Target, a YbjN domain-containing protein from Arcanobacterium: MAWFKKNKDTLTPSPVTIERVKQVFDNNEWTFDVDEERDNTLLTGFDGRFTVVRLIEESNILTIATYGTGAILPAERFGEALAWANNWNKETVFGTAHPHVDDDNDLIMNVDVSFPLEAGATDEQLERYVGLSVSLNVQAIDKYIEDLQIPQPEQNENE

Starting antibody Fv, with each chain numbered sequentially: VH: QVQLKESGPGLVAPSQSLSITCTVSGFSLTFYGVHWVRQPPGKGLEWLGVILSDGYKLYNSALMSRVSISKDNSKSQVFLKMKSLQTDDTAMYYCARQNIFKDWPGSVMDYWGQGTSVTVSS VL: QAVVTQESALTTSPGETVTLTCRSSTGAVGKRNYANWVQEKPDHLFTGLIGGTKPTVPGVPARFSGSLIGDKAALTITGAQTEDEAIYFCALSSFSKSVFGGGTKLTVL

The two are predicted to dock like this:
Amino acid sequence: MAWFKKNKDTLTPSPVTIERVKQVFDNNEWTFDVDEERDNTLLTGFDGRFTVVRLIEESNILTIATYGTGAILPAERFGEALAWANNWNKETVFGTAHPHVDDDNDLIMNVDVSFPLEAGATDEQLERYVGLSVSLNVQAIDKYIEDLQIPQPEQNENE
Amino acid sequence: QVQLKESGPGLVAPSQSLSITCTVSGFSLTFYGVHWVRQPPGKGLEWLGVILSDGYKLYNSALMSRVSISKDNSKSQVFLKMKSLQTDDTAMYYCARQNIFKDWPGSVMDYWGQGTSVTVSS
Amino acid sequence: QAVVTQESALTTSPGETVTLTCRSSTGAVGKRNYANWVQEKPDHLFTGLIGGTKPTVPGVPARFSGSLIGDKAALTITGAQTEDEAIYFCALSSFSKSVFGGGTKLTVL
């Protein structure tokens, strides 16, 4: 009797592994690359934004980071970006925004969230953690672009 | 108008290094990534790697010890470097724009350059 | 290890519907990958056509469509035209990493 099992494994917290995170992606039909240089790291993109999902094995922390792809500014605007990020972080429960200046003097806004999962998670919790994180991180980047009036490519019909 | 144009050395001796430049126009490298692809004579296409708009890089696993991709956003240039060339590295080399899907995870190679011919010969 | 397989050649006539396929040696297309279809015309003129099921650029003719048929990706040209004579490559992609097939030479007589 199939319903008799009632998905016991999905209701009981279990250790989080990168394979369980991959299963969340498979359940949503989301494709990804596995990073060959960093352990337990998946590479993907949502709404045109580069996203990195990583399980830090030593501490069992799941981190979802979304990059401000398409919202790169000159490094001179760092103070403006920092003020925006501080205000976002003050007003928002999830999705920590922080500006970063790379080696090319390009200012990139990154947004991430981390979950300490040493006690494990149910399948439903893990699905929720990943899904909520990617959604909120993209929303933060979109708001950043809107608030700083960052120029975007002309809208394209094949989107 | 979106354009990509490859420029390379043409002829390279075996064991030497290759450098190819992809110059782009009509779009910003701060919005789009760029793939590198090659086609040996009479053969199909081989994906070499990609540099994303934020500078992250992914490579063909079989070639990653020899291939390096970098860029200069302000010059609208993407660079491919390969070391330890052999005669079977003779190919047309292309760059192509990466566009990340808006609705779901994934990307496409939408606009391509005309390619540059590289011959590795003694 | 994955090998991407396409028909080596197909022949059609103007006005006919033709379907090109793209198969992976490691399983059905569509679970953890999707097809990028690219057209090569003479002299090394490459153009993206279809990513997944959608046209990649403005100006891709509506006669080109992408789909999954069984365990393969498919490119369908509904009402082929003489200018569609070209080589068509399938790349199976997981996000950015891609593996190309050998290409299909389409002849339109």

The site spanned several target strands and their acidic loops. Light CDR3 hydrogen-bonded along target Thr31 to Asp33, while heavy CDR2 and light Phe95 covered target Leu43 and Phe50. Salt bridges joined light Arg32 to target Asp26 and light Lys97 to target Glu36. All structures and outcomes here were computed, and none was measured.

Step 1, heavy P105A, came out far behind the starting design in the prediction. The backbone of this CDR3 proline had hydrogen-bonded to target Thr31, and with alanine no reliable complex emerged. The proline ring may have held the loop in shape.

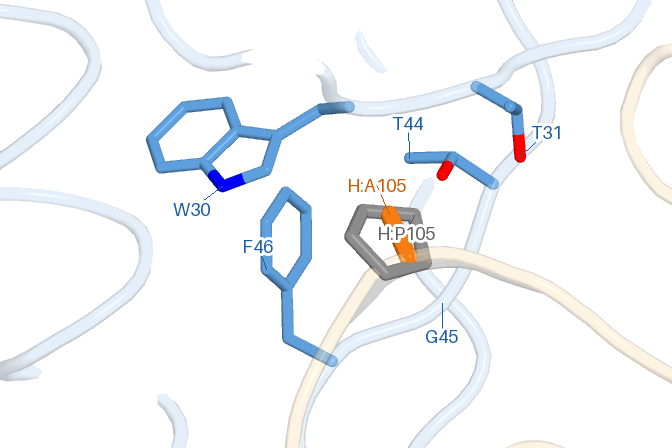
Heavy P105A near target Trp30, Thr31 and Phe46, with the old side chain gray, the new one orange and target residues blue. Here and below, any dashes link polar atoms that lie close in one sampled model; the text follows the consensus of the predictions, so the two can differ.

In step 2, light R32S, predicted affinity decreased sharply. Serine, short and neutral, could not replace the CDR1 arginine's salt bridge to target Asp26, and the binder's placement became uncertain.

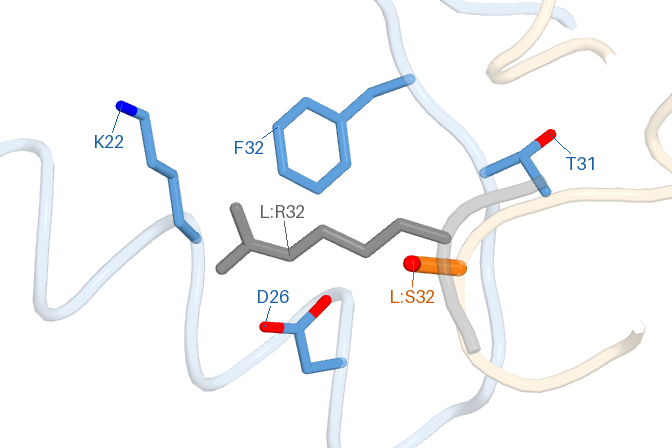
Light R32S with target Lys22, Asp26, Thr31 and Phe32.

Step 3 combined light N33A, V57F and S94N and was computed to be highly unfavorable. Light Asn33 and Val57 had only grazed the target, whereas light Ser94 had hydrogen-bonded to target Thr31, Phe32 and Asp33. Disturbing that network might explain the lack of a dependable pose, but the three effects could not be separated.

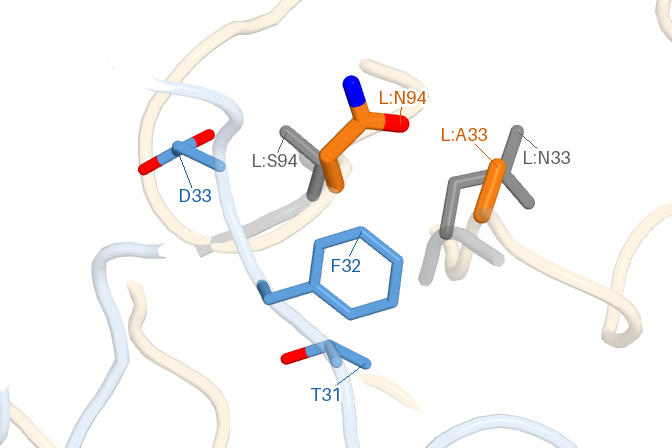
Light S94N and N33A beside target Thr31, Phe32 and Asp33.

Step 4, heavy K102G, came out ahead in the prediction and became the working design. The CDR3 lysine had merely brushed target Asp47 and Gly48, and glycine made no lasting contact. The pose shifted, however, bringing heavy Phe101 against target Gly70 and Pro153, and heavy Leu58 against target Asp33. Heavy Tyr56 lost its hydrogen bond to target Asp35, and light Phe95 lost some packing. Glycine's flexibility may have let the loop settle more favorably.

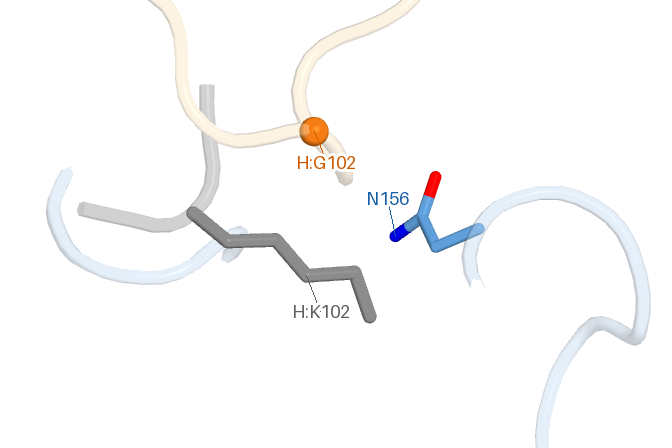
Heavy K102G near target Asn156, with the old binder laid onto the new pose.

Step 5, heavy L52Y, D54N and Y56N, was expected to give a much weaker binder. All three original CDR2 residues had rested on target Phe50, and heavy Tyr56 also on target Arg38, Leu43 and Val52. No trustworthy pose remained, perhaps because the set was too polar for this largely hydrophobic patch.

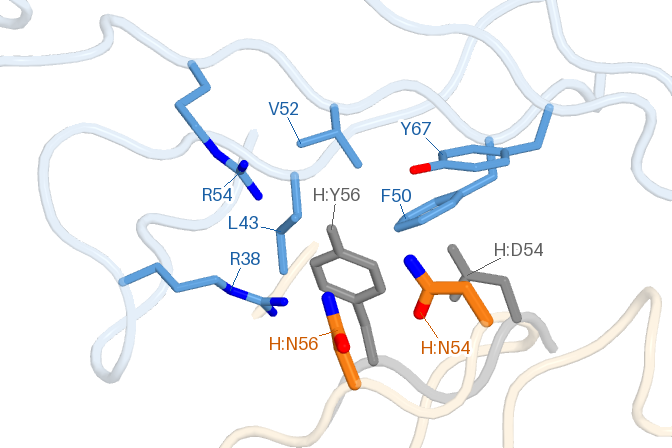
Heavy Y56N and D54N near target Arg38, Leu43 and Phe50, with the variant laid onto the earlier pose.

With heavy D103N in step 6, predicted affinity decreased. Neither CDR3 side chain touched the target consistently, so the contacts left the cost of removing this charge unexplained.

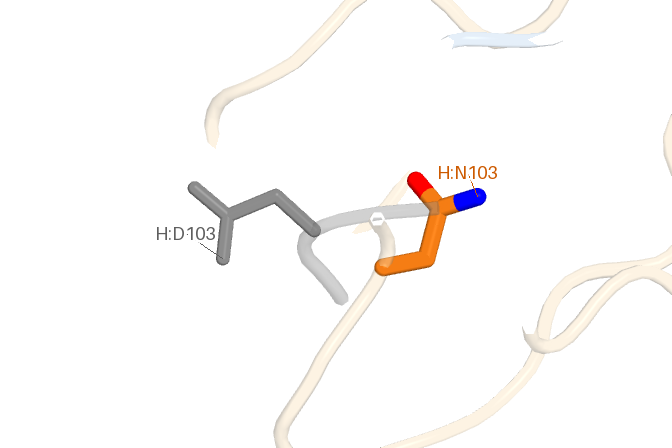
Heavy D103N, with no target residue close enough to draw.

Step 7, heavy L58F, fell far behind in the prediction. The CDR2 leucine had fitted against target Asp33 and Leu43, but the variant could not be placed with confidence. A rigid ring was probably too bulky there.

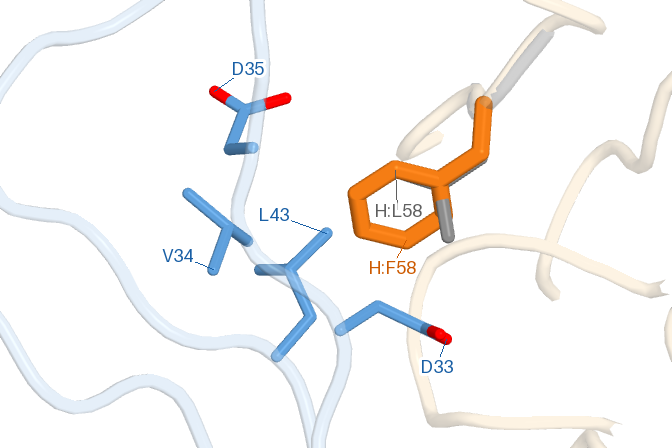
Heavy L58F near target Asp33 and Leu43, with the variant laid onto the earlier pose.

Step 8, heavy F101L, was computed to be strongly unfavorable. Phenylalanine had lain against target Gly48, Gly70 and Pro153, while leucine held none of these contacts. Glycine and proline offer surfaces that suit a flat aromatic ring, and the shorter, branched side chain apparently could not span them.

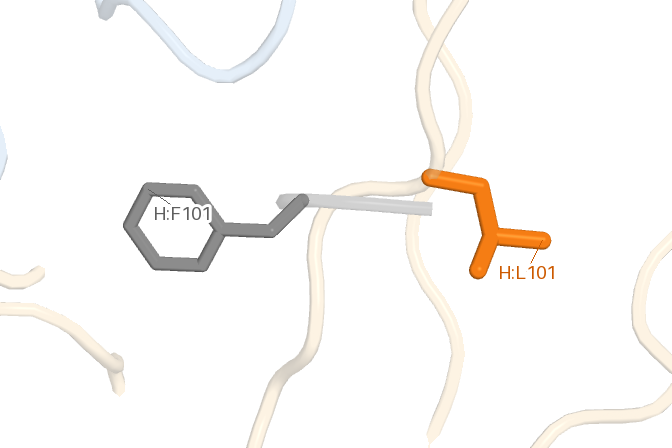
Heavy F101L, with the old binder laid onto the new pose and no target residue close enough to draw.

Step 9 joined heavy D54I and N99S with light T56R, and predicted affinity increased, so all three entered the working design. Heavy Asp54 had packed against target Phe50; isoleucine reached Tyr67 as well. The other two positions made no regular contact before or after. Heavy Trp104 and light Phe95 gained packing, while heavy Pro105 and light Tyr34 let go of target Thr31, and heavy Ile100 of Gly48. Replacing a charge with a hydrophobic group beside two aromatic rings was a plausible benefit, though it was never tested alone.

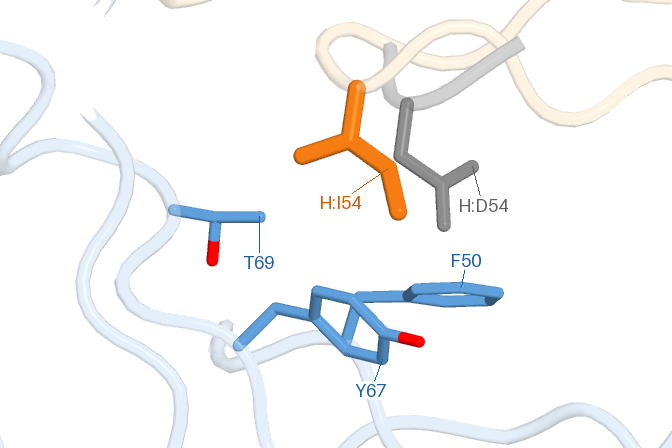
Heavy D54I with target Phe50, Tyr67 and Thr69.

Step 10, heavy T30H with light N33F and F95N, came out far behind in the prediction. Heavy His30 still met target Ile72, and light Phe33 lost only a glancing contact. Light Phe95, however, had packed against target Phe32, Asp33, Leu43, Thr44 and Phe50, where asparagine offered just a backbone hydrogen bond to Asp33. Losing the ring was the likeliest cause among the three.

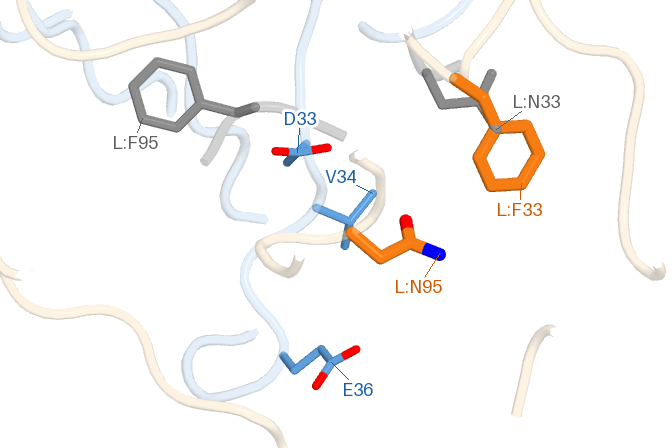
Light F95N and N33F near target Asp33, Val34 and Glu36, with the old binder laid onto the new pose.

Step 11, light S96Y, left predicted affinity about the same and was not kept. Both residues hydrogen-bonded to target Asp33 through the backbone, which probably explained the tolerance. Some added packing elsewhere brought no clear advantage.

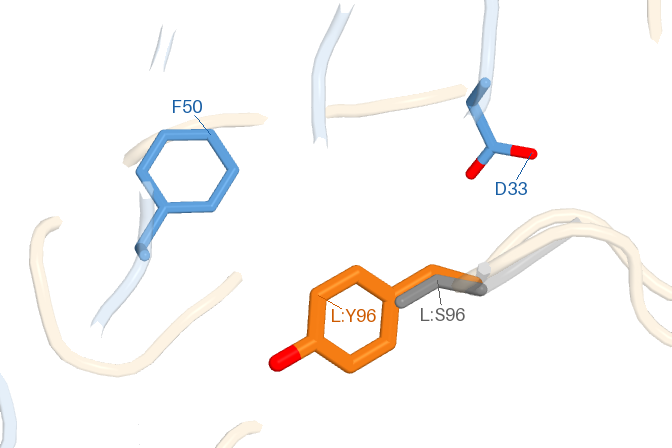
Light S96Y with target Asp33 and Phe50.

Step 12, heavy S53N, was expected to yield a weaker binder. Serine and asparagine both only skimmed target Thr69, so the contacts offered no explanation.

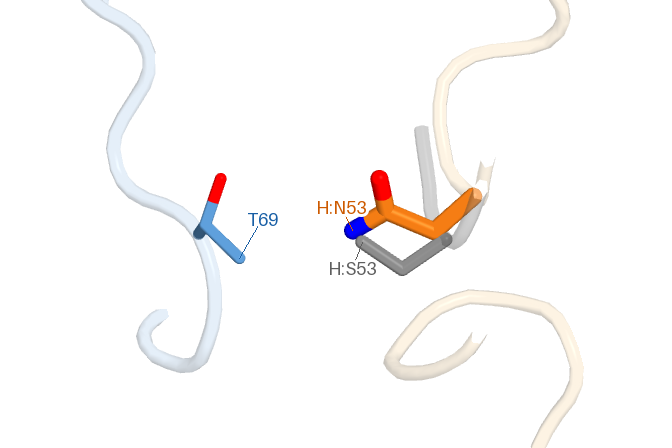
Heavy S53N beside target Thr69.

Step 13 paired heavy Y56L with light S94A and S96T and was computed to be unfavorable. Heavy Leu56 retained target Phe50 but lost the tyrosine's hydrogen bond to Arg38 and its packing on Arg38, Leu43 and Val52. Light Ala94 kept the backbone bond to target Thr31 but no longer hydrogen-bonded to Phe32 or Asp33. Light Thr96 preserved its backbone bond. Either heavy Tyr56 or light Ser94 could have been the costly loss.

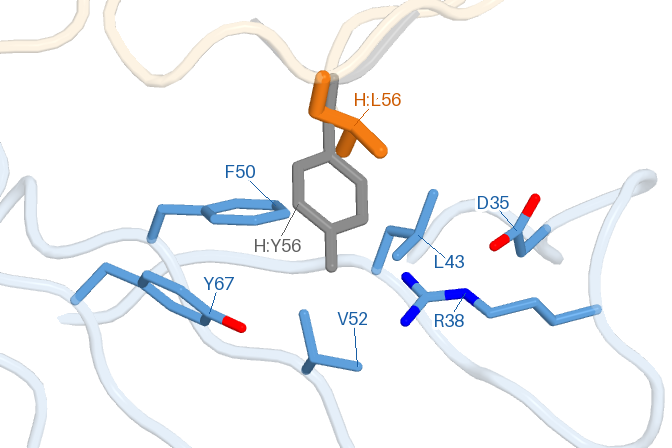
Heavy Y56L with target Asp35, Arg38, Leu43 and Phe50.

In step 14, light K97V, predicted affinity decreased. Valine maintained the backbone bond and packing at target Asp33 but gave up the salt bridge to Glu36, suggesting that lysine's charge mattered beside this acidic stretch.

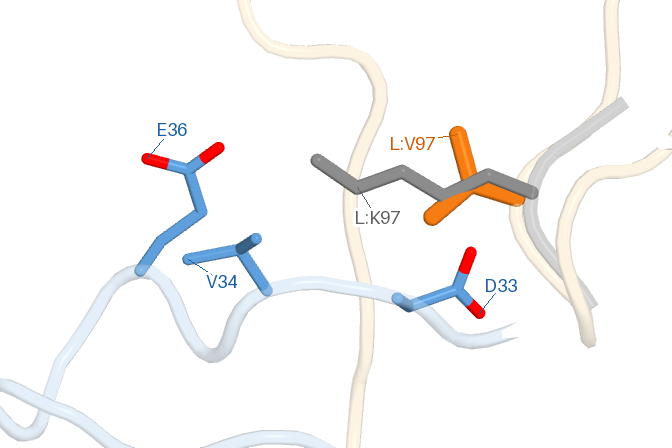
Light K97V with target Asp33, Val34 and Glu36.

Step 15, light K54S, came out ahead in the prediction and was carried into the working design. Neither residue at this CDR2 position engaged the target steadily. Heavy Tyr56 regained its hydrogen bond to target Asp35, so the benefit seemed indirect.

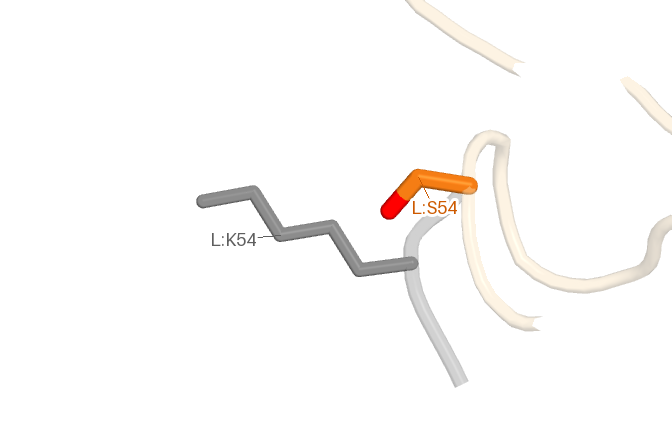
Light K54S, with no target residue close enough to draw.

Step 16, heavy F31M with light P55N and K97N, was expected to give a far weaker binder. It removed the heavy CDR1 ring from target Gly70 and Pro153, and the lysine that paired with target Glu36; light Pro55 had made no stable contact. The resulting pose was unreliable, and no single mutation could be blamed.

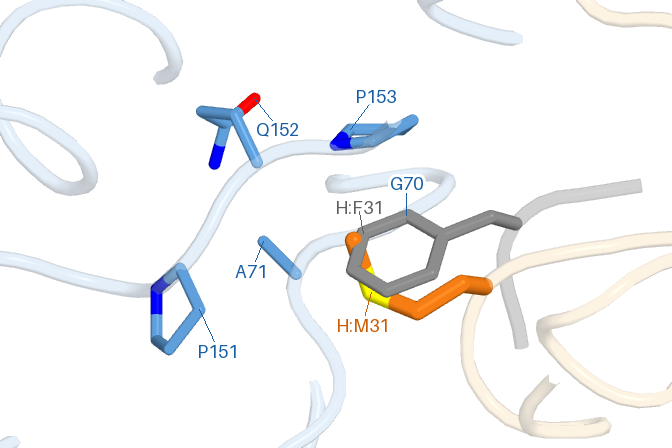
Heavy F31M with target Gly70, Gln152 and Pro153.

Step 17, heavy Y56M and W104R with light R32H, was computed to be very unfavorable. Heavy Met56 still covered target Leu43 and Phe50 but lacked the tyrosine's hydrogen bonds to Asp35 and Arg38. Heavy Arg104 traded packing on target Asp47 and Gly48 for a salt bridge to Glu29. Light His32 reduced the salt bridge at target Asp26 to a hydrogen bond and packing. The new contacts apparently did not repay the combined losses.

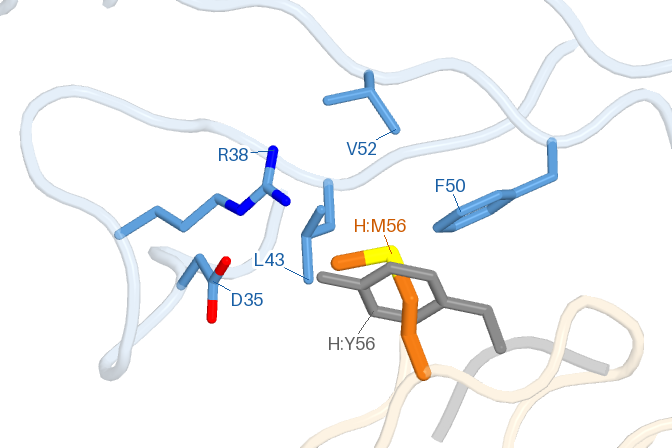
Heavy Y56M with target Asp35, Arg38, Leu43 and Phe50.

The best design was that of step 15, carrying heavy D54I, N99S and K102G and light K54S and T56R. It came out far ahead of the start in the prediction, with a confidently modelled interface.

Final sequence: VH: QVQLKESGPGLVAPSQSLSITCTVSGFSLTFYGVHWVRQPPGKGLEWLGVILSIGYKLYNSALMSRVSISKDNSKSQVFLKMKSLQTDDTAMYYCARQSIFGDWPGSVMDYWGQGTSVTVSS VL: QAVVTQESALTTSPGETVTLTCRSSTGAVGKRNYANWVQEKPDHLFTGLIGGTSPRVPGVPARFSGSLIGDKAALTITGAQTEDEAIYFCALSSFSKSVFGGGTKLTVL

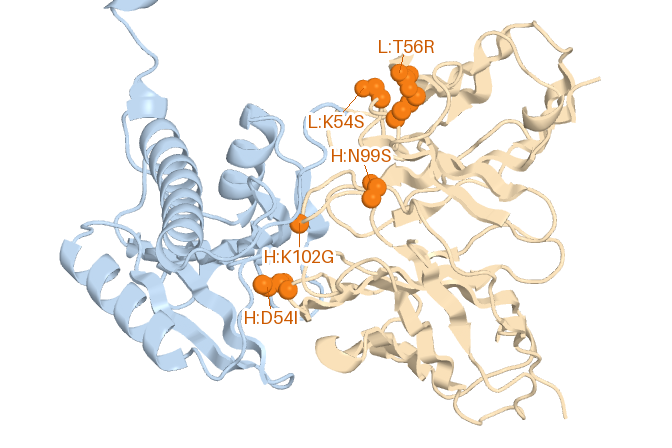
The final complex, with the target pale blue, the binder pale orange and side chains that differ from the start as orange spheres.

For this target, the predictions favored hydrophobic cover around target Leu43, Phe50 and Tyr67, supplied by heavy Leu52, Ile54 and Leu58 and light Phe95. Heavy Tyr56 added hydrogen bonds to target Asp35 and Arg38, and heavy Phe31 and Phe101 laid rings against target Gly70 and Pro153. Light Ser94, Ser96 and Lys97 hydrogen-bonded along target Thr31 to Asp33, largely through their backbones. Support for heavy positions 31, 52, 54 and 56 and light positions 94 and 95 came only from contacts and combined mutations.

The predictions also favored positive charge where it found a partner, at light Arg32 for target Asp26 and light Lys97 for target Glu36, but preferred small residues to the unpaired lysines at heavy 102 and light 54. They supported keeping heavy Ser53, Pro105 and Asp103, the last of which met target Gly48, Phe50 and Thr69 in the final model. They argued against breaking either salt bridge, putting a ring at heavy 58, or replacing the interface aromatics with smaller side chains.